# Side-chain substitutions in a minibinder against HmoA

A lone tryptophan stands among the methionines, leucines and charged residues of a mostly helical site on the target, the heme-degrading monooxygenase HmoA from Micromonosporaceae. Every structure and binding effect described here is computed, not measured.

Target sequence: MITPYWTRPEPPYHVAIFTITPSGTDPEGYAAMNERMVALAESQPGYLGRESAVLPDGSDLVVIYYADAESIRSWKQHPEHLVAQQLGRQKWLARYRVEVAHVERAYEFAADSDAAEDRPGPS

Starting binder, 89 residues: SEEEELRRLLKEKLEEARRERERFERAVRDFYENGGSKQVVKEAFLDMAAVAFVARYLASRLGLDEIFERVYVLLIEMFYKKEEVERAN

Backbone model:
């Protein structure tokens, strides 16, 4: 997981949205695979960032941000990612859903915090 | 210590990976030479891959870059061999 609240570039860009329900089998191996996949994805050309959450039923919701569709295709075809996908279907995952979207517009708002320390980060 | 435990687990996983590699190689030979099943090749590959992910995680935690890369190269070579088997016939 990269840091929460990271700054996104200006649209347009692409996202892949994964909803992943683990099988519960081999949780140690799944965690190792997941940590490796996050690190590998971060190193790929066109990777912009990711967000993730664990849903109340234990499923993972993961959104990965890409510069363009070619970056998504390149990641999908990466040999180590393909191995992880095959293992997931065979062993680690009960089900998953993937949605690919083009982001045309984005908005942000951040309130200034009156409760913030006088001299908080970035120091 | 945590480092000693990680090293012990890594040794265990590397030995397990060696056994799965040998099993995979036998399954590939049986496929080409003895009418062996594509499914057996796939299952042996997936067992090796699962162990390899854990071994590479441990190697990364220990800063053992040579082991990390060697296991990756082996895993990818086996992946492409398994893909070749699946395309055969």
């Amino acid at each position: 997981m990269i840091t929460p609240y990271w700054t996104r570039p200006e649209p347009p860009y692409h996202v892949a949205i994964f909803t992943i329900t683990p099988s519960g089998t081999d949780p140690e191996g799944y965690a190792a695979m997941n940590e490796r996949m996050v690190a590998l994805a971060e190193s790929q050309p066109g990777y912009l960032g990711r967000e993730s959450a664990v849903l109340p039923d234990g499923s993972d919701l993961v959104v990965i941000y890409y510069a363009d569709a070619e970056s998504i295709r390149s990641w999908k075809q990466h040999p180590e990612h393909l191995v992880a996908q095959q293992l997931g279907r065979q062993k680690w995952l009960a089900r998953y859903r993937v949605e690919v979207a083009h982001v045309e517009r984005a908005y942000e708002f951040a309130a200034d915090s009156d409760a913030a320390e006088d001299r908080p980060g970035p120091s | 210590s945590e480092e000693e435990e990680l090293r012990r687990l890594l040794k265990e996983k590397l030995e397990e990976a060696r056994r799965e590699r040998e099993r995979f190689e036998r399954a590939v030979r049986d496929f080409y030479e003895n009418g062996g099943s594509k499914q057996v090749v796939k299952e042996a590959f997936l067992d090796m891959a699962a162990v390899a992910f854990v071994a590479r995680y441990l190697a990364s935690r220990l800063g053992l870059d040579e082991i990390f890369e060697r296991v990756y190269v082996l895993l990818i070579e086996m992946f492409y061999k398994k893909e070749e088997v699946e395309r055969a016939n």

The binder's second and third helices lie against two stretches of the target, one around Met33 and Arg36, the other running from Pro79 toward that tryptophan, Trp92. Each variant makes one substitution in the best design so far, and the change is carried forward only if predicted binding improves.

1. Phe68Leu shrinks a third-helix residue that rests against target Arg36. The variant's predicted grip on the target is far looser than before. No reliable bound arrangement emerges, which suggests that a flat ring suits the arginine better than a branched side chain does.

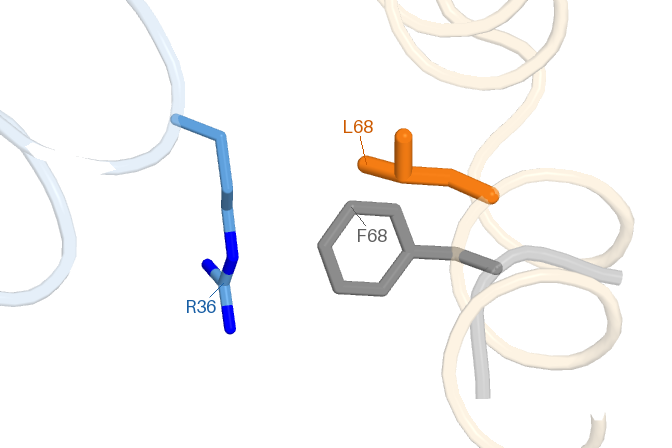
Phe68Leu beside target Arg36, with the old side chain gray, the new one orange and target residues blue. These views use one predicted model apiece and draw its polar contacts as dashes; the description keeps to bonds found in a majority of the models.

2. Tyr57Met replaces a second-helix ring lying against target Ala32 and Glu35. Versus the best design so far, this variant is probably the stronger binder, and it is kept. Methionine retains both contacts, and binder Arg61 gains a salt bridge to Glu35. The slimmer side chain may give that charged pair room to meet.

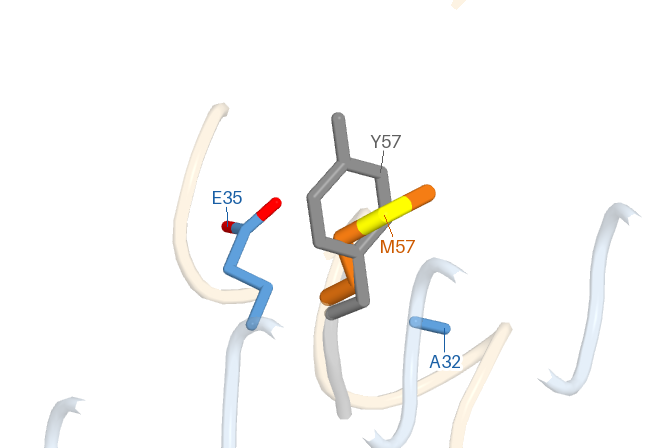
Tyr57Met with target Ala32 and Glu35.

3. Arg56Met changes a second-helix residue that forms a salt bridge with target Glu80 but sits near the like-charged target Arg36. The substitution is likely detrimental to binding. Methionine lies against Arg36, and binder Phe53 reaches target Val83, but the salt bridge disappears. Losing that attraction seems to outweigh any relief from repulsion.

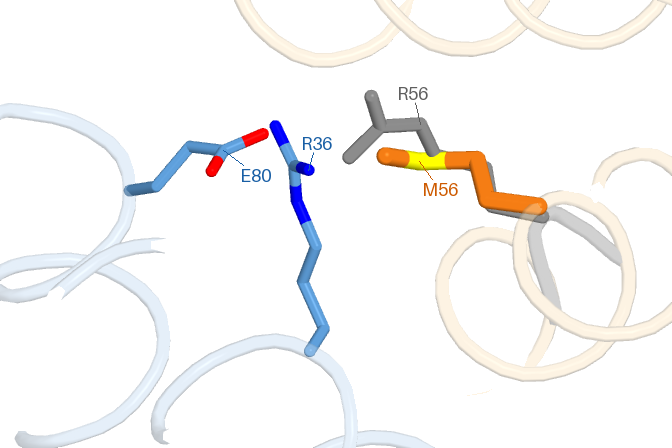
Arg56Met with target Arg36 and Glu80.

4. Phe53Tyr adds a hydroxyl to a second-helix ring nestled among target Met33, Arg36, Met37 and Leu87. The modelled grip is much looser than before. Tyrosine keeps these neighbours and adds target Ala32 and Trp92, so lost contact is not the explanation. The hydroxyl may be costly to bury in this largely nonpolar pocket.

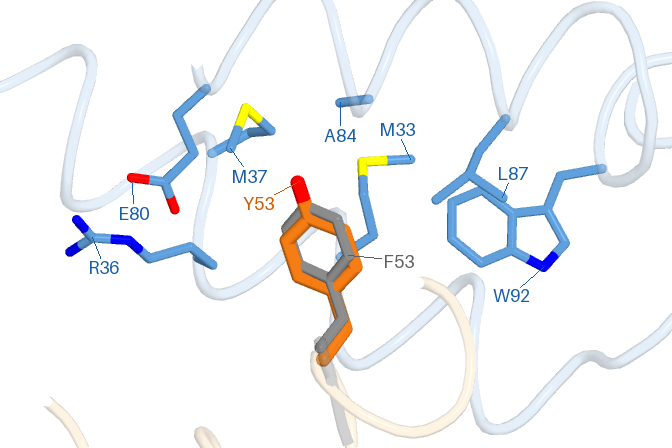
Phe53Tyr among target Met33, Arg36, Met37, Leu87 and Trp92.

5. Phe53Leu puts an aliphatic side chain into the same pocket. Against the best design so far, this variant is probably a far weaker binder. It has no dependable placement on the target, perhaps because leucine cannot fill the space the ring occupies.

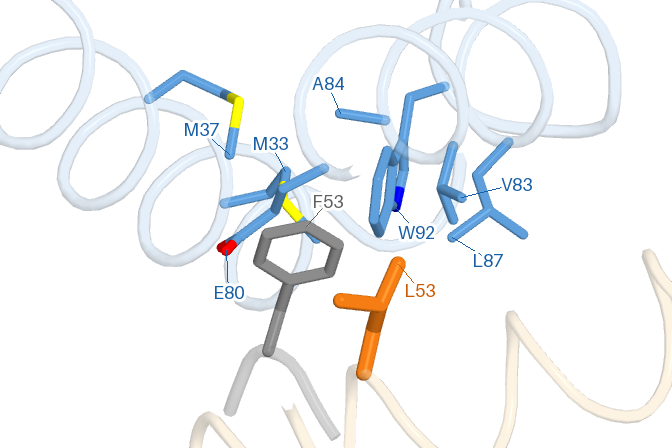
Phe53Leu among target Met33, Met37, Ala84, Leu87 and Trp92.

6. Leu46Phe enlarges a second-helix residue touching target Gln86, Leu87 and Gln90. The substitution is likely beneficial for binding and is carried forward with Met57. The ring keeps the same partners, while binder Phe79 gains contact with Gln86 and binder Ala49 loses contact with Leu87. A broader face plausibly covers this stretch of target helix better.

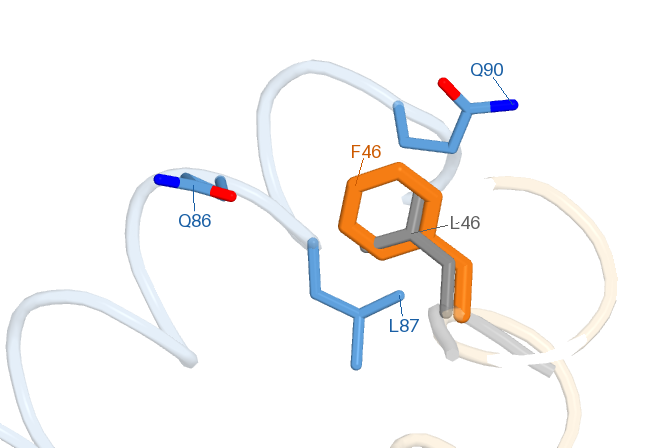
Leu46Phe with target Gln86, Leu87 and Gln90.

7. Ala50Lys lengthens a second-helix residue that only grazes target Asp26, Leu87, Lys91 and Trp92. The variant's computed hold is far looser than before. The lysine meets Trp92 but brings its positive charge near Lys91, and binder Leu75 loses contact with target Val83. Crowding and repulsion may both contribute.

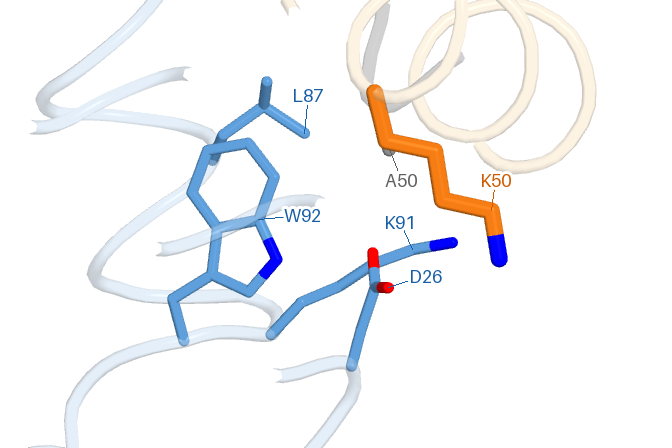
Ala50Lys with target Asp26, Leu87, Lys91 and Trp92.

8. Phe79Met exchanges a third-helix ring that covers target Leu82, Val83 and Gln86. Versus the best design so far, the variant is probably much the weaker binder. Methionine touches the same residues, so the contacts do not explain the loss. A rigid ring may fit this surface more closely.

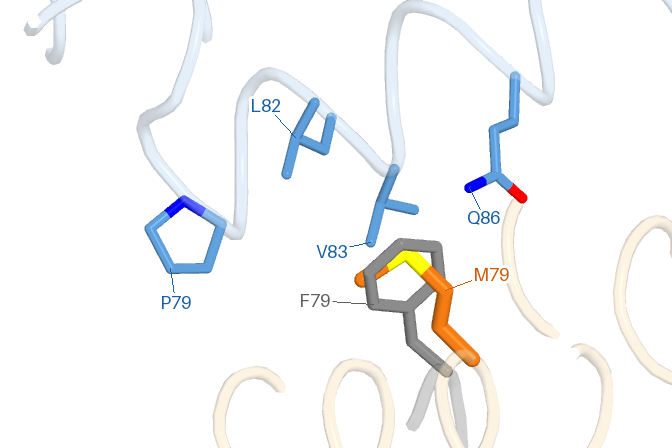
Phe79Met with target Pro79, Leu82, Val83 and Gln86.

9. Phe53Leu returns with Phe46 in place, where binder Phe53 touches target Met33, Arg36, Met37, Ala84 and Leu87. The substitution is likely very detrimental to binding. The modelled complex is again uncertain, suggesting that the ring at position 46 cannot make up for an underfilled pocket.

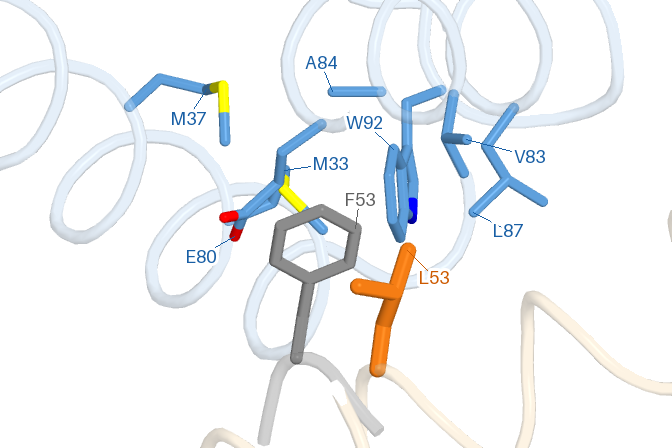
Phe53Leu with target Met33, Met37, Val83, Ala84 and Leu87.

10. Phe79Leu places a branched side chain where the ring meets target Leu82, Val83 and Gln86. The predicted grip is looser than before. Leucine retains only Val83, apparently lacking the reach to span the patch. The contacts leave unexplained why it costs less than methionine.

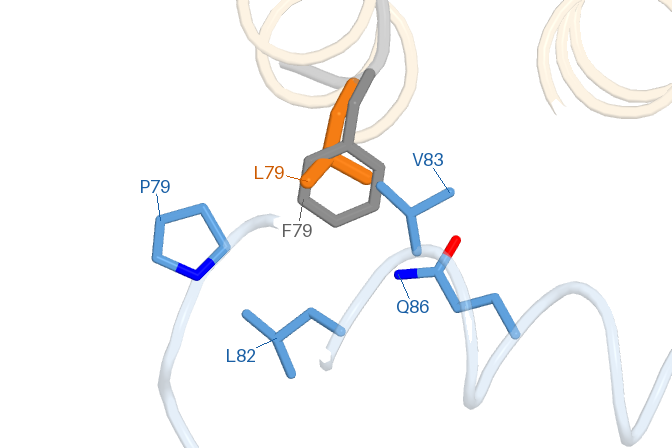
Phe79Leu with target Pro79, Leu82, Val83 and Gln86.

11. Val54Asp puts a charge on a second-helix residue that leans on target Glu28. Compared with the best design so far, the variant probably binds far more weakly. No trustworthy bound position is found. Repulsion between the aspartate and Glu28 is a reasonable explanation, along with aspartate's poor fit within helices.

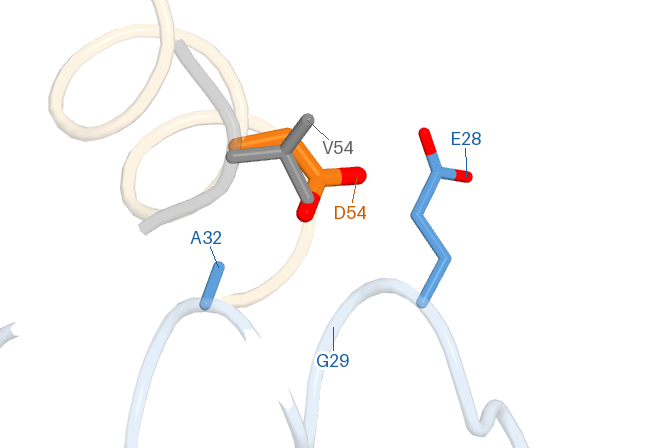
Val54Asp, overlaid on the earlier design's pose, with target Glu28, Gly29 and Ala32.

12. Phe79Tyr adds a hydroxyl to the ring lying over target Leu82, Val83 and Gln86. The substitution is likely detrimental to binding. Tyrosine stays against Val83 and forms a hydrogen bond to Gln86, but leaves Leu82. The polar bond seems not to repay the lost nonpolar contact.

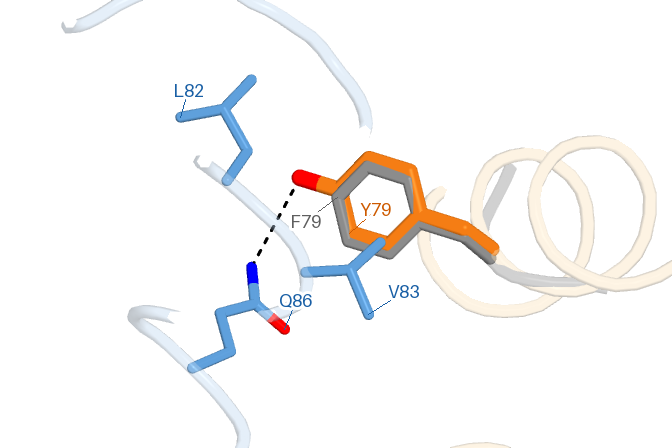
Phe79Tyr with target Leu82, Val83 and Gln86.

13. Arg56Lys swaps one positive residue for another where the arginine pairs with target Glu80, close to target Arg36. The predicted grip is tighter than before, and Lys56 joins Phe46 and Met57. Lysine keeps the salt bridge and settles against Arg36. Binder Phe53 gains contact with target Glu80 and Val83, and binder Ile76 with Glu80, while binder Phe79 loses target Gln86. Unlike methionine, lysine preserves the attraction, and its compact charged group may ease the repulsion.

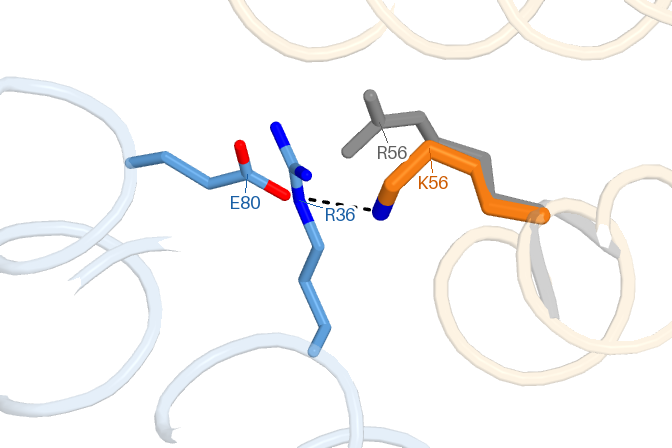
Arg56Lys with target Arg36 and Glu80.

14. Ile76Gln makes a third-helix residue polar where it touches target Pro79 and Glu80. Versus the best design so far, this variant is probably a far weaker binder. Its position on the target is unresolved. The proline's nonpolar ring presumably favors a hydrocarbon neighbour over an amide.

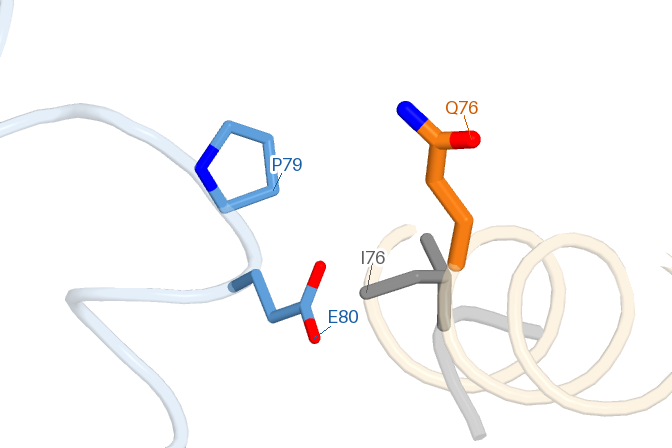
Ile76Gln with target Pro79 and Glu80.

15. Tyr72Met replaces a third-helix ring set against target Glu80. The substitution is expected to be highly detrimental to binding. No convincing complex results, so the new contacts are unknown. The ring may provide a firm surface for Glu80 that a flexible chain cannot.

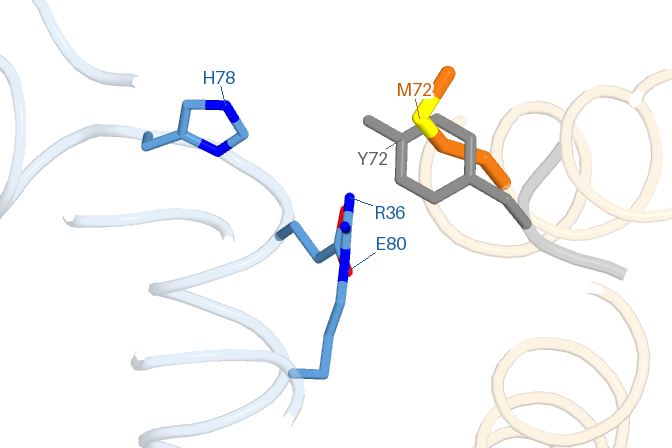
Tyr72Met with target Arg36, His78 and Glu80.

16. Phe53Leu is tried alongside Lys56, with the original ring now touching target Ala32, Met33, Arg36, Met37, Glu80, Val83, Ala84, Leu87 and Trp92. The computed grip is far looser than before. Again the binder cannot be placed reliably, consistent with leucine being too small to bridge both stretches of the target.

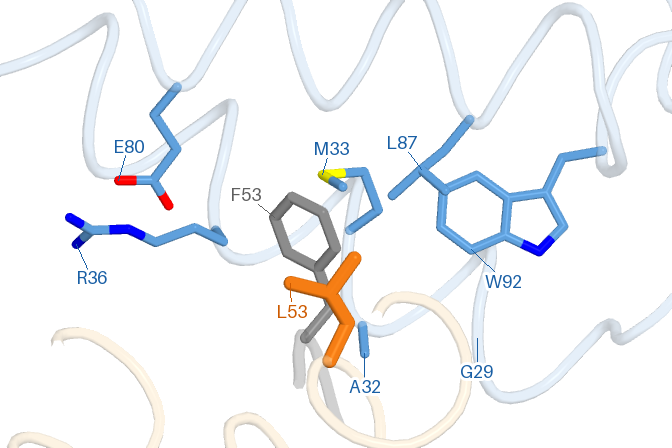
Phe53Leu with target Ala32, Met33, Arg36, Glu80, Leu87 and Trp92.

17. Phe53Met offers those same neighbours a flexible, unbranched chain. Relative to the best design so far, the variant probably binds much more weakly. It too lacks a well-defined complex, suggesting that the pocket needs the ring's shape as well as its nonpolar character.

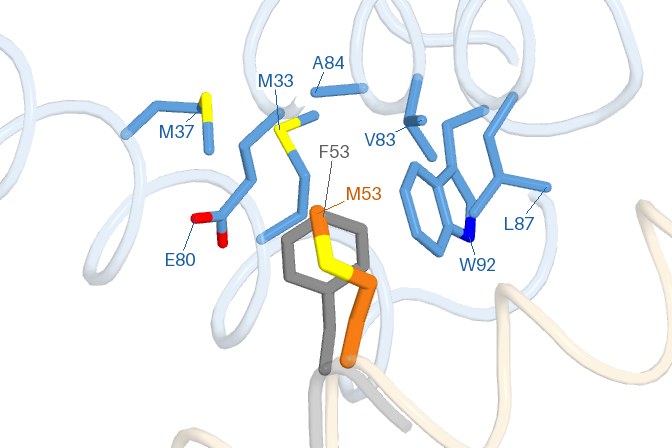
Phe53Met with target Met33, Met37, Ala84, Leu87 and Trp92.

18. Ala50Gln puts a longer, neutral side chain where alanine brushes target Asp26, Leu87, Lys91 and Trp92. The substitution is likely very detrimental to binding. Glutamine lies against Lys91 and forms a hydrogen bond to it, which does not account for the loss. Since lysine also fares badly here, limited room is a likelier cause than charge alone.

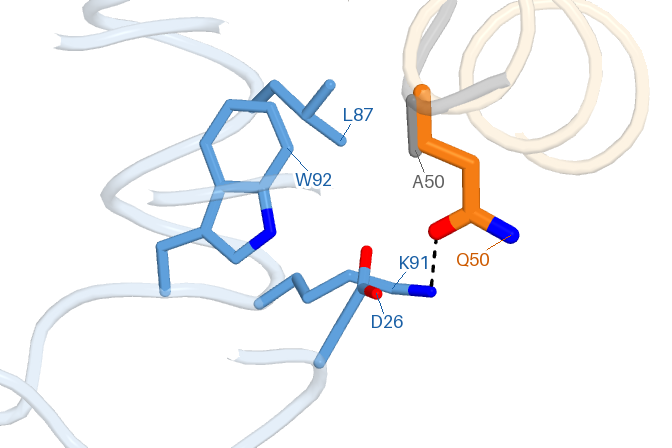
Ala50Gln with target Asp26, Leu87, Lys91 and Trp92.

The best design overall is variant 13, which carries Leu46Phe, Arg56Lys and Tyr57Met. It is predicted to bind far better than the starting design, and its interface is modelled with confidence.

Final sequence: SEEEELRRLLKEKLEEARRERERFERAVRDFYENGGSKQVVKEAFFDMAAVAFVAKMLASRLGLDEIFERVYVLLIEMFYKKEEVERAN

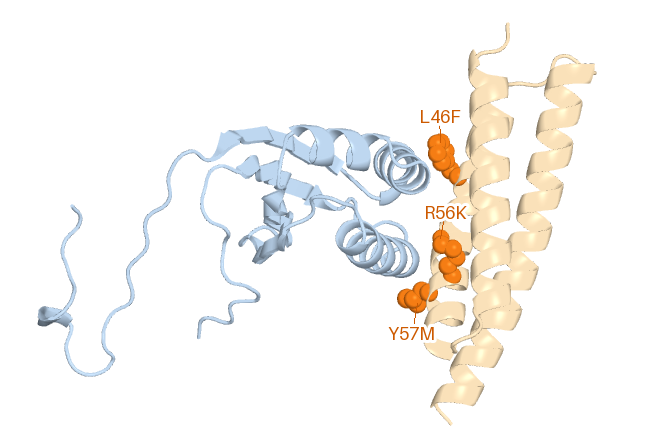
The whole final complex, with the target pale blue, the binder pale orange and the side chains that differ from the start as orange spheres.

Against this target, the predictions favor a binder built around Phe53, whose ring sits between target Met33 and Met37 on one side and Leu87 and Trp92 on the other. Leucine, methionine and tyrosine are all poor replacements. Rings are also preferred at binder Phe46 along target Gln86, Leu87 and Gln90, at Phe68 against target Arg36, at Tyr72 against target Glu80, and at Phe79, without a hydroxyl, over target Leu82 and Val83. Binder position 57 is the exception, with methionine favored over tyrosine.

Around those rings, the predictions favor a small residue at binder position 50, nonpolar side chains at 54 and 76, and lysine at 56 to pair with target Glu80 beside Arg36. They argue against giving up that salt bridge, placing an acid next to target Glu28, or extending position 50 toward target Lys91, even when doing so adds a hydrogen bond.